# Side-chain recognition between a minibinder and an acetyltransferase

The target was a GCN5-related N-acetyltransferase from Actinomycetota.

Target sequence: MEIRELGRPGDLGWVVAAHGEQYAREFGWDASFEALVARIVADFGAGAAGSRAWIAELEGRRVGCVFCVPGRDSTAVLRLLLVDPAARGHGLGTRLVATCVDFARTEGYERLRLWTNDVLAAARRIYLDAGFRLVAERPHHSFGADLVGQDYELDLTNRASRAVRLGDRPPGSG

Starting minibinder sequence: MKLSEMTDAELIERAAKARAKAEEAKREGNKKDYKKYSNIATKNYIEMFPRLYTISEFERKVQEWKERN

In silico complex, binder last:
């Protein structure tokens, strides 16, 4: 299983179709979600500085993706994380999120944010395990479903101080 | 009219007005109008996600509009 940068013909179309089909199958979401994803993907295709996306492949087949795009106030936005059900259980979602986090940190972003919904429990586990914190919730009815939208945030600026704080020594020992 | 063709400011204004009308309808027990205006507010809210707004950013902009108007 290999993760590569998105950019081959068909990658963007695959992302749209995979989101539309998988979310309809698993959660009953209607075509308005696929339409929203299509707009996000089209906007990414314009190619902004500080953005990147990745495709995961298994035996030459696309089985996952994640996008990282610039937001406001030195914040990157993680979008469109997806793992094919057949590729789940092997840490692919964790690897995709780590790839996005590493890119955002290397590009100099101070924060990484994402928006998700309460019913996407597997993704939420991955975000929490990566150190994201829930910072806002709002109920909404969209995609044919009653959902709770959720903002998660990860601080990218203080890895060394966070590591010291998680150690057993107080600051100033040196 | 396509929401995708509206400016961010227009969407925020429409969402704020729709929320106010939904709140009024709820106080009056008008379930039909509550559903109508809640749906309008939600559509404007969801349109902001392709534009890279988070929940907190959108809510702050709606509140700023209400305080100004």
């Amino acid at each position: 299983m290999e993760i590569r940068e998105l950019g081959r013909p068909g990658d963007l179309g695959w992302v749209v179709a995979a989101h539309g089909e998988q979310y309809a199958r698993e959660f009953g979401w209607d075509a308005s979600f696929e339409a929203l994803v299509a707009r996000i993907v089209a906007d990414f295709g314009a190619g902004a500085a500080g953005s990147r996306a990745w495709i995961a492949e298994l035996e030459g087949r696309r089985v996952g993706c994640v996008f990282c795009v610039p937001g406001r106030d030195s914040t990157a936005v993680l979008r469109l994380l997806l793992v094919d059900p057949a590729a789940r259980g092997h840490g692919l979602g964790t690897r995709l999120v780590a790839t996005c986090v590493d890119f955002a940190r290397t590009e100099g972003y101070e924060r990484l944010r994402l928006w998700t919904n309460d019913v996407l429990a597997a993704a939420r586990r991955i975000y929490l395990d990566a150190g994201f914190r829930l910072v806002a919730e709002r109920p909404h009815h969209s995609f044919g479903a009653d959902l709770v939208g959720q903002d998660y945030e990860l601080d990218l600026t203080n890895r060394a101080s966070r590591a010291v704080r998680l150690g057993d020594r107080p600051p100033g020992s040196g | 009219m396509k929401l995708s063709e509206m400016t961010d400011a227009e969407l925020i204004e429409r969402a704020a007005k729709a929320r106010a009308k939904a709140e009024e309808a709820k106080r009056e027990g008008n379930k039909k109008d509550y559903k109508k205006y809640s749906n309008i507010a939600t559509k404007n809210y969801i349109e902001m996600f392709p534009r890279l707004y988070t929940i907190s950013e959108f809510e702050r902009k709606v509140q700023e509009w209400k305080e100004r108007n």

However plausible they seem, the structures and binding effects described here were computed, not measured.

## Helix 2 against the target's Trp115 and Leu36

The first candidate carried F49V, in the binder's second helix, and was predicted to bind far better than the starting design. Valine, like phenylalanine, lay against the target's Trp115 and made a backbone hydrogen bond to Arg79. The differences appeared nearby: the binder's Thr42 gained a hydrogen bond to target Arg138, and its Pro50 and Leu52 gained backbone bonds to target Arg79 and Arg113, respectively, although Pro50 and Ile55 gave up some packing. The smaller side chain may have let the binder settle closer. This candidate became the incumbent, the design on which further swaps were made.

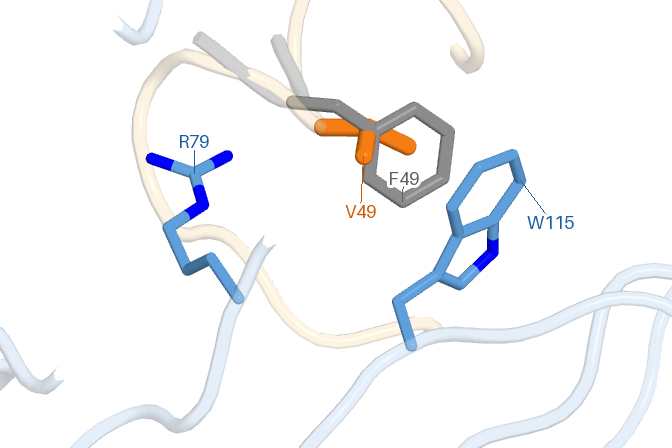
F49V is shown with the old side chain in gray, the new one in orange, and the target's Arg79 and Trp115 in blue. Dashes in these pictures mark polar contacts in a single prediction; a bond that most other predictions lack is treated as absent in the text.

I46L, a turn earlier in the helix, was predicted to impair binding severely. Isoleucine had touched both Trp115 and His140 of the target; leucine kept only Trp115, and the bond from binder Thr42 to target Arg138 disappeared. Since these side chains are isomers, the difference probably lay in where they branch.

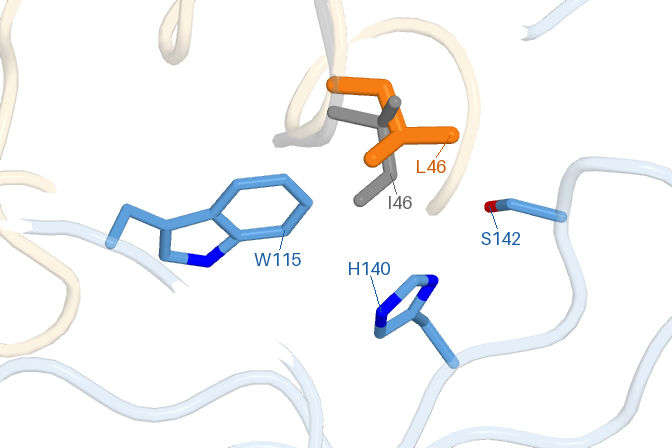
I46L is shown with the target's Trp115, His140 and Ser142.

The swap P50K was predicted to destabilize the complex greatly. Proline had rested against target Leu36, with a backbone hydrogen bond to Arg79. The lysine variant could not be placed reliably on the target, so its contacts were unknown. A positive charge plausibly suited neither the hydrophobic Leu36 nor the target's nearby Arg39.

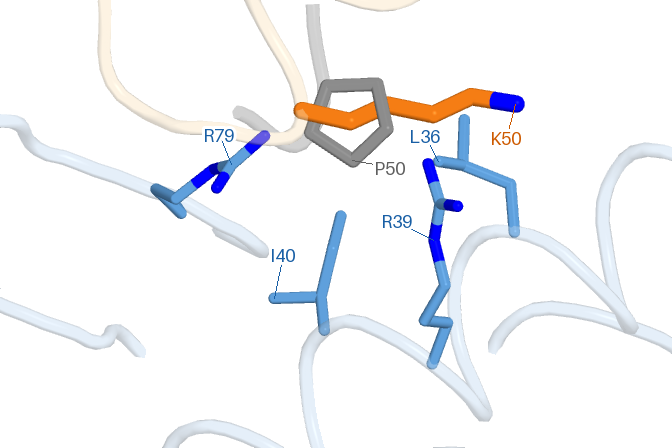
P50K appears beside the target's Leu36, Arg39, Ile40 and Arg79.

With I46Q, the binder was predicted to bind far worse than the incumbent. Isoleucine had fitted against the rings of target Trp115 and His140, whereas glutamine yielded no trustworthy bound arrangement. Burying an amide is costly unless it finds hydrogen-bond partners, which may have been the difficulty here.

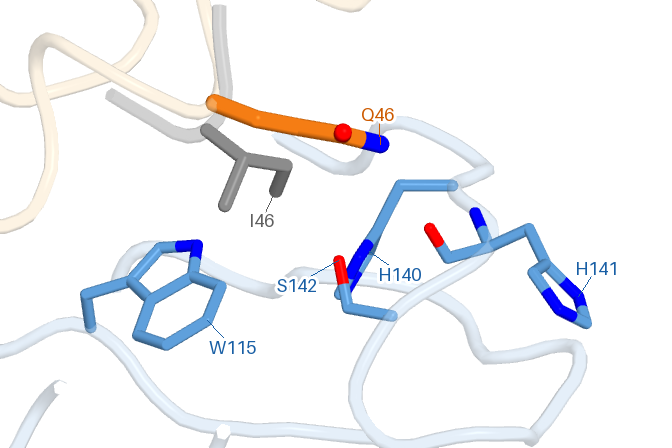
I46Q is drawn among the target's Trp115, His140, His141 and Ser142.

## Helix 1 near the target's Arg138

R19K, in the binder's first helix, was predicted to improve binding. Arg19 had held its positive charge close to the target's Arg138, while lysine made no persistent contact with the target. The swap preserved the charge but apparently moved it away, so the likely benefit was relief from repulsion. Lys19 joined Val49 in the incumbent.

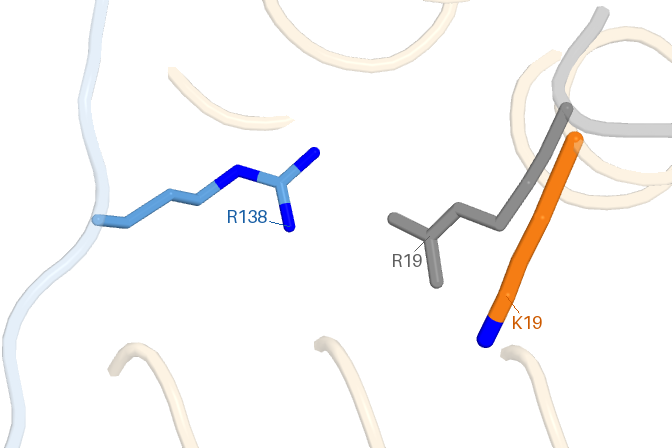
R19K is shown with the target's Arg138.

## The loop and helix 3 against the target's strands

L52A, in the loop after helix 2, was predicted to destabilize the complex. Leucine had nestled among the target's Val69, Val77 and Arg79, with backbone hydrogen bonds to Arg72 and Arg113. Alanine kept only the bond to Arg72. The binder's Tyr45 and Ile55 picked up packing elsewhere, but this seemingly did not make up for leaving a hydrophobic patch uncovered.

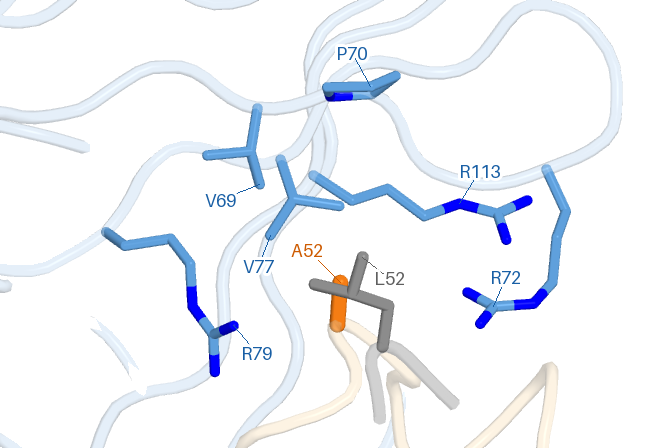
L52A is drawn with the target's Val69, Pro70, Arg72, Val77, Arg79 and Arg113.

In helix 3, E57Q was predicted to impair binding greatly. Glutamate had formed a salt bridge with target Arg72 while sitting near the like-charged Asp73. Glutamine hydrogen-bonded to Asp73 and still touched Arg72, but the bridge was gone, as were the backbone bonds from binder Pro50 and Leu52 to the target. The charge pair may have helped hold the whole loop in position, outweighing any repulsion from Asp73.

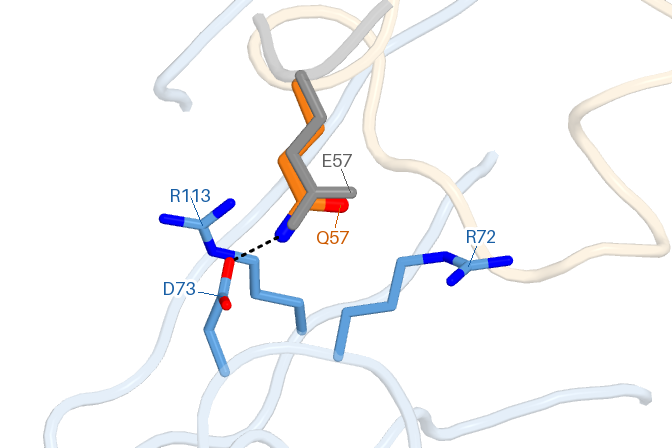
E57Q appears with the target's Arg72, Asp73 and Arg113.

The candidate bearing E59W, further along helix 3, was predicted to bind worse. A salt bridge to the target's Arg138 gave way to packing against the same residue. An indole ring can interact favorably with arginine, but here it seemed a poor substitute for an opposite charge.

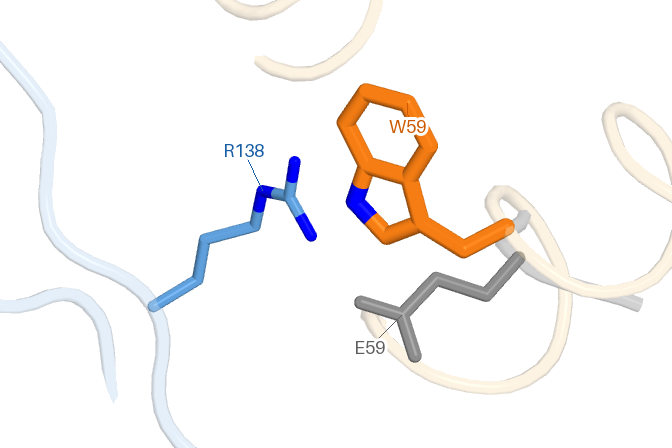
E59W is shown beside the target's Arg138.

Back in the loop, L52V was predicted to impair binding. Valine retained leucine's contacts with target Val69 and Val77 and the backbone bond to Arg72, but lost the packing against Arg79 and the bond to Arg113. Binder Pro50 also lost its bond to Arg79. Despite added packing by the binder's Tyr45 and Thr54, valine was probably too short to serve this site fully.

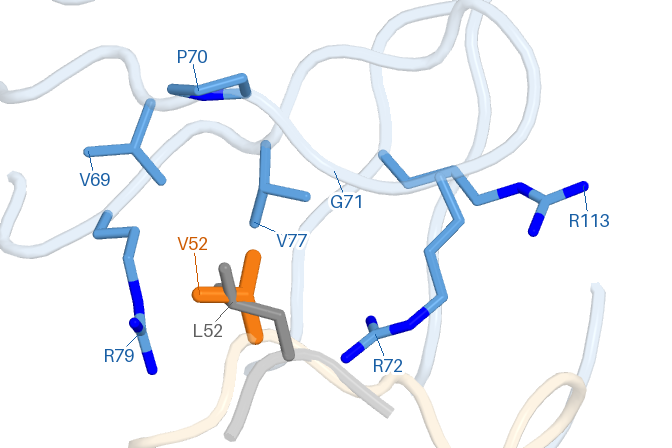
L52V is drawn with the target's Val69, Pro70, Gly71, Arg72, Val77, Arg79 and Arg113.

L52M was predicted to destabilize the complex severely. Leucine's seat among target Val69, Val77 and Arg79 had no dependable counterpart in the methionine model, so contacts could not explain the result. Taken with alanine and valine, the flexible, unbranched methionine suggested that the site favored leucine's shape as well as its bulk.

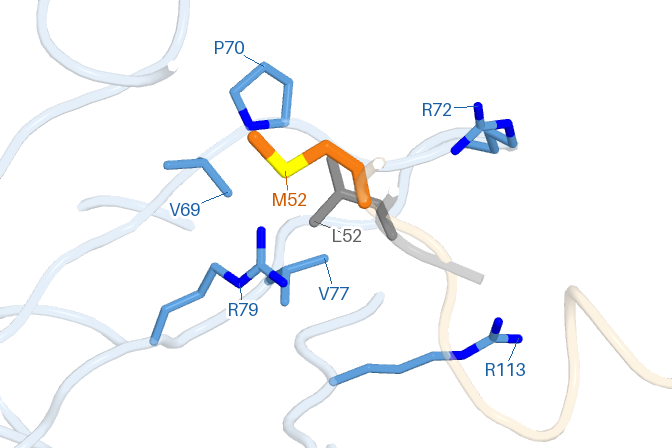
L52M appears among the target's Val69, Pro70, Arg72, Val77, Arg79 and Arg113.

## Polar contacts along helices 2 and 3

The charge reversal E47K, in helix 2, was predicted to make the design bind far worse. Glu47 had formed a salt bridge with Arg39, on a target helix. With lysine, the binder's placement became uncertain. Replacing an attraction with a repulsion was the likely cause, although no reliable structure showed it.

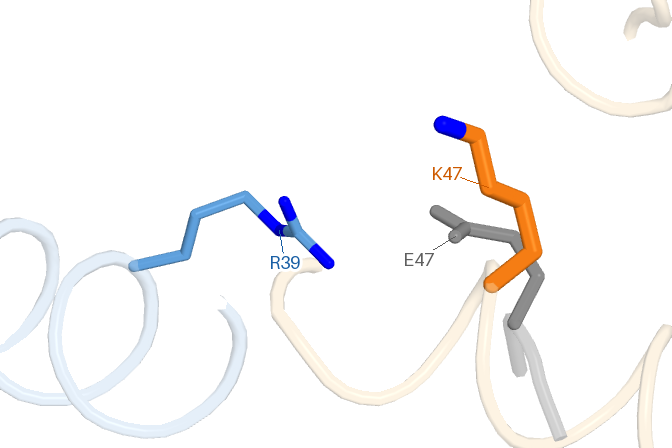
E47K is shown with the target's Arg39.

Y45S was predicted to impair binding sharply. The tyrosine, on helix 2, had hydrogen-bonded to target Trp115 and leaned against Arg138. Serine only grazed Arg138, and the backbone bond between binder Pro50 and target Arg79 was lost. Both side chains carry a hydroxyl, but serine presumably lacked the reach and broad surface that the ring supplied.

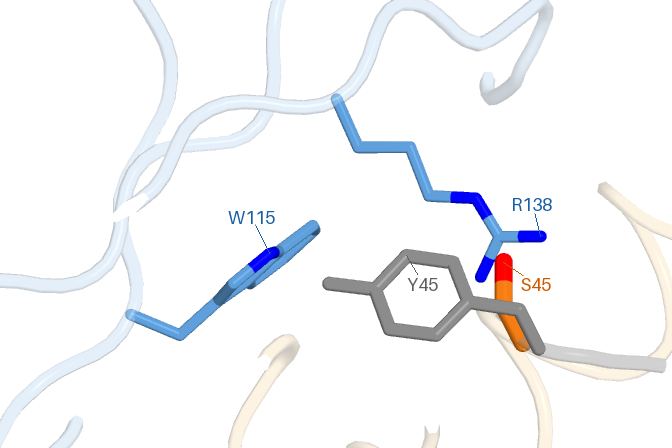
Y45S is drawn beside the target's Trp115 and Arg138.

A turn earlier, T42D was predicted to stabilize the complex. Threonine had hydrogen-bonded to the target's Arg138 and touched His140. Aspartate kept the His140 contact, formed a salt bridge with Arg138 and added a hydrogen bond to the backbone of His141. The binder's Tyr45, Ile46 and Ile55 gained packing, while its Arg51 lost a backbone bond to target Arg72. A carboxylate seemed well matched to a strand offering both a positive charge and a backbone donor, and Asp42 entered the incumbent.

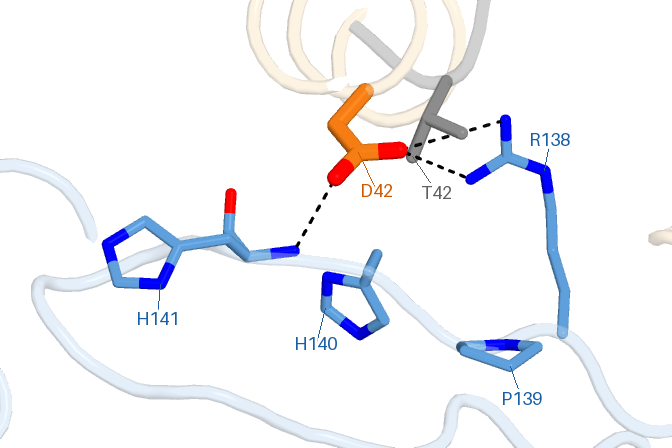
T42D appears with the target's Arg138, Pro139, His140 and His141.

S56K, in helix 3, was predicted to leave binding essentially unchanged. Serine had only brushed the target's Ala136 and Asp151; lysine lay along Ala136 and hydrogen-bonded to the backbone of Val135. The cost of ordering a long, flexible side chain may have cancelled these gains. The incumbent kept Ser56.

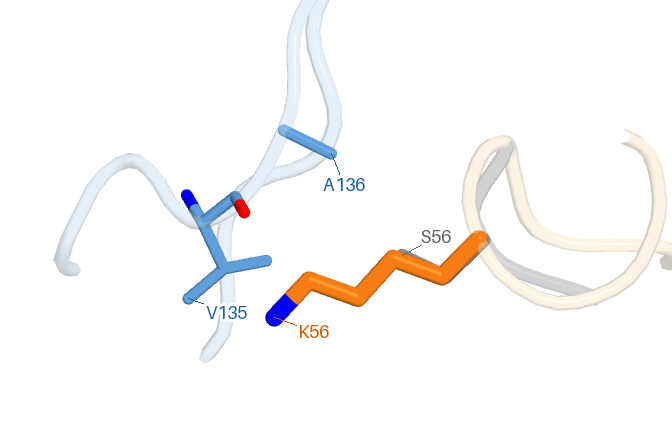
S56K is shown with the target's Val135 and Ala136.

## The hydrophobic surface around the target's Leu36

The I46Y candidate was predicted to bind much worse. In this incumbent, Ile46 touched the target's Leu36, Trp115, His140 and Ser142. Tyrosine kept Leu36, reached Phe143 and hydrogen-bonded to the backbone of Ser32, but left the other partners behind. The large ring apparently could not occupy isoleucine's niche, and its new contacts did not compensate.

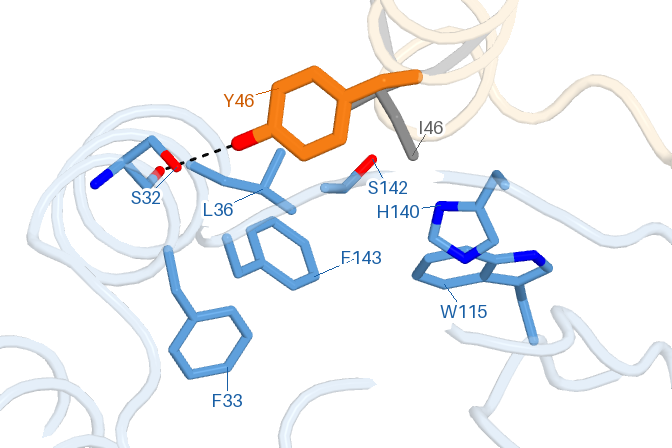
I46Y is drawn with the target's Ser32, Phe33, Leu36, Trp115, His140, Ser142 and Phe143.

Shortening the same side chain with I46A was predicted to destabilize the complex. Of isoleucine's contacts with the target, only a faint touch on Ser142 remained. Alanine probably left a gap, though the penalty was milder than that for tyrosine.

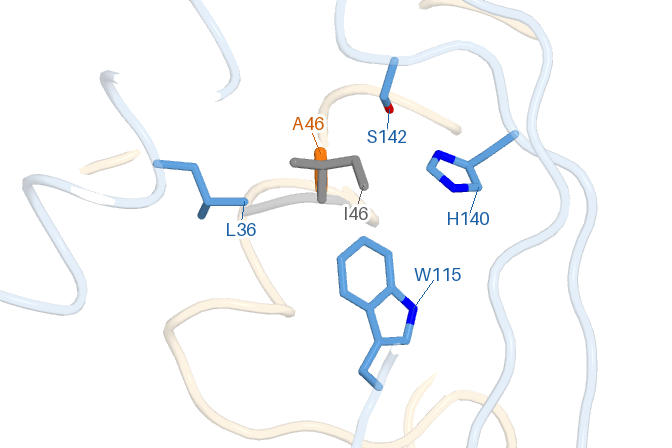
I46A appears among the target's Leu36, Trp115, His140 and Ser142.

P50L, near the end of helix 2, was predicted to improve binding. Where proline had touched only the target's Leu36, leucine spread across Leu36, Arg39 and Ile40 and made a backbone hydrogen bond to Arg79. Binder Phe58 also came against target Arg138. A larger nonpolar side chain seemed to cover this helical surface better than proline, without the charge that lysine had brought. Leu50 was carried into the incumbent.

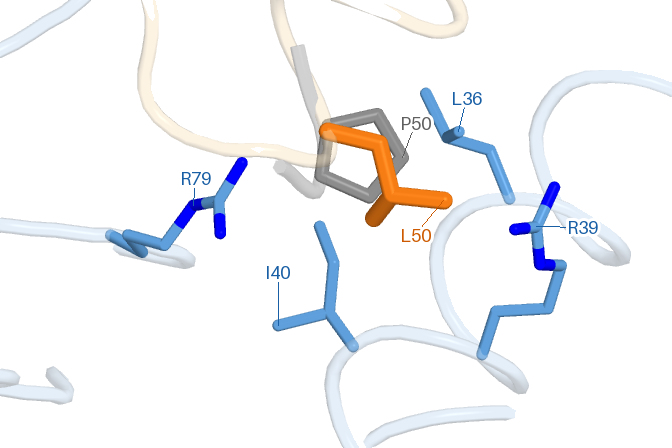
P50L is shown beside the target's Leu36, Arg39, Ile40 and Arg79.

I46Y, repeated with Leu50 in place, was predicted to impair binding greatly. This time tyrosine preserved isoleucine's contacts with target Leu36 and Trp115 and exchanged Ser142 for Phe143. So small a change in partners did not explain so large a penalty, though a poor steric fit remained plausible. Ile46 stayed.

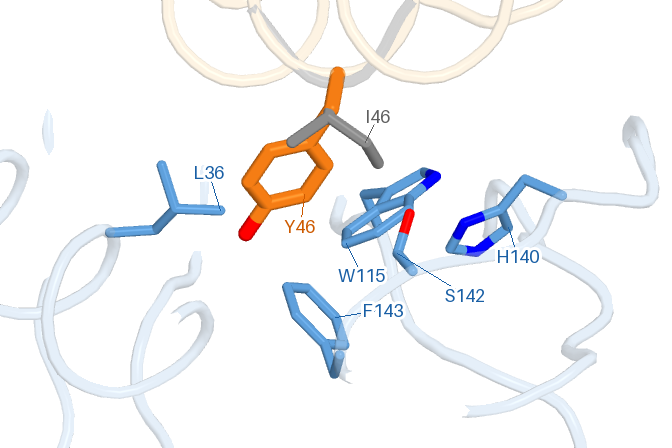
I46Y is drawn with the target's Leu36, Trp115, His140, Ser142 and Phe143.

## The interface as a whole

The best design of the series combined R19K, T42D, F49V and P50L. It was predicted to bind far better than the starting design, and its interface was modelled with confidence.

Final minibinder sequence: MKLSEMTDAELIERAAKAKAKAEEAKREGNKKDYKKYSNIADKNYIEMVLRLYTISEFERKVQEWKERN

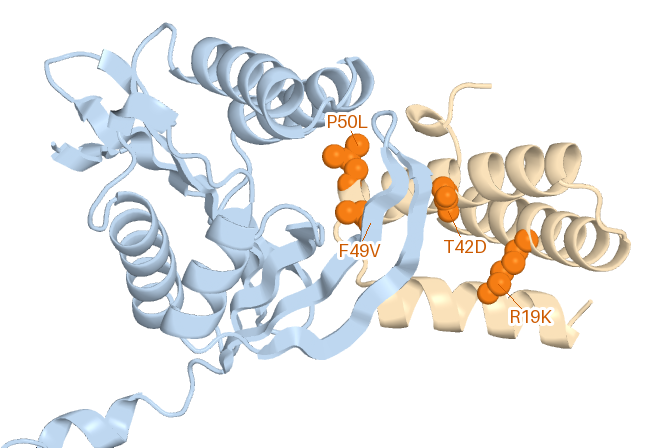
The final complex is shown with the target in pale blue, the binder in pale orange, and the side chains that differ from the start as orange spheres.

The predictions favored a hydrophobic center of closely specified shape. Binder position 46, facing the target's Leu36 and Trp115, preferred isoleucine to leucine, glutamine, tyrosine and alanine. Position 49 did better with compact valine than with phenylalanine, whereas position 50 benefited from leucine's reach toward target Ile40. Position 52 favored leucine against target Val69, Val77 and Arg79, and position 45 favored tyrosine's ring over serine. The binder's Ile55 also lay extensively against the target's strands, but no swap tested it.

Around this center, the predictions favored acidic side chains opposite the target's arginines: Asp42 and Glu59 for Arg138, Glu47 for Arg39, and Glu57 for Arg72. They disfavored removing those charges, placing lysine at binder positions 47 or 50, and leaving an arginine at position 19 near target Arg138. New contacts alone did not ensure better predicted binding, and conservative swaps at positions 46 and 52 were costly. The favored binder matched shape at the center and charge at the rim, while keeping the backbone hydrogen bonds from its positions 49, 50 and 52 to the target's arginines.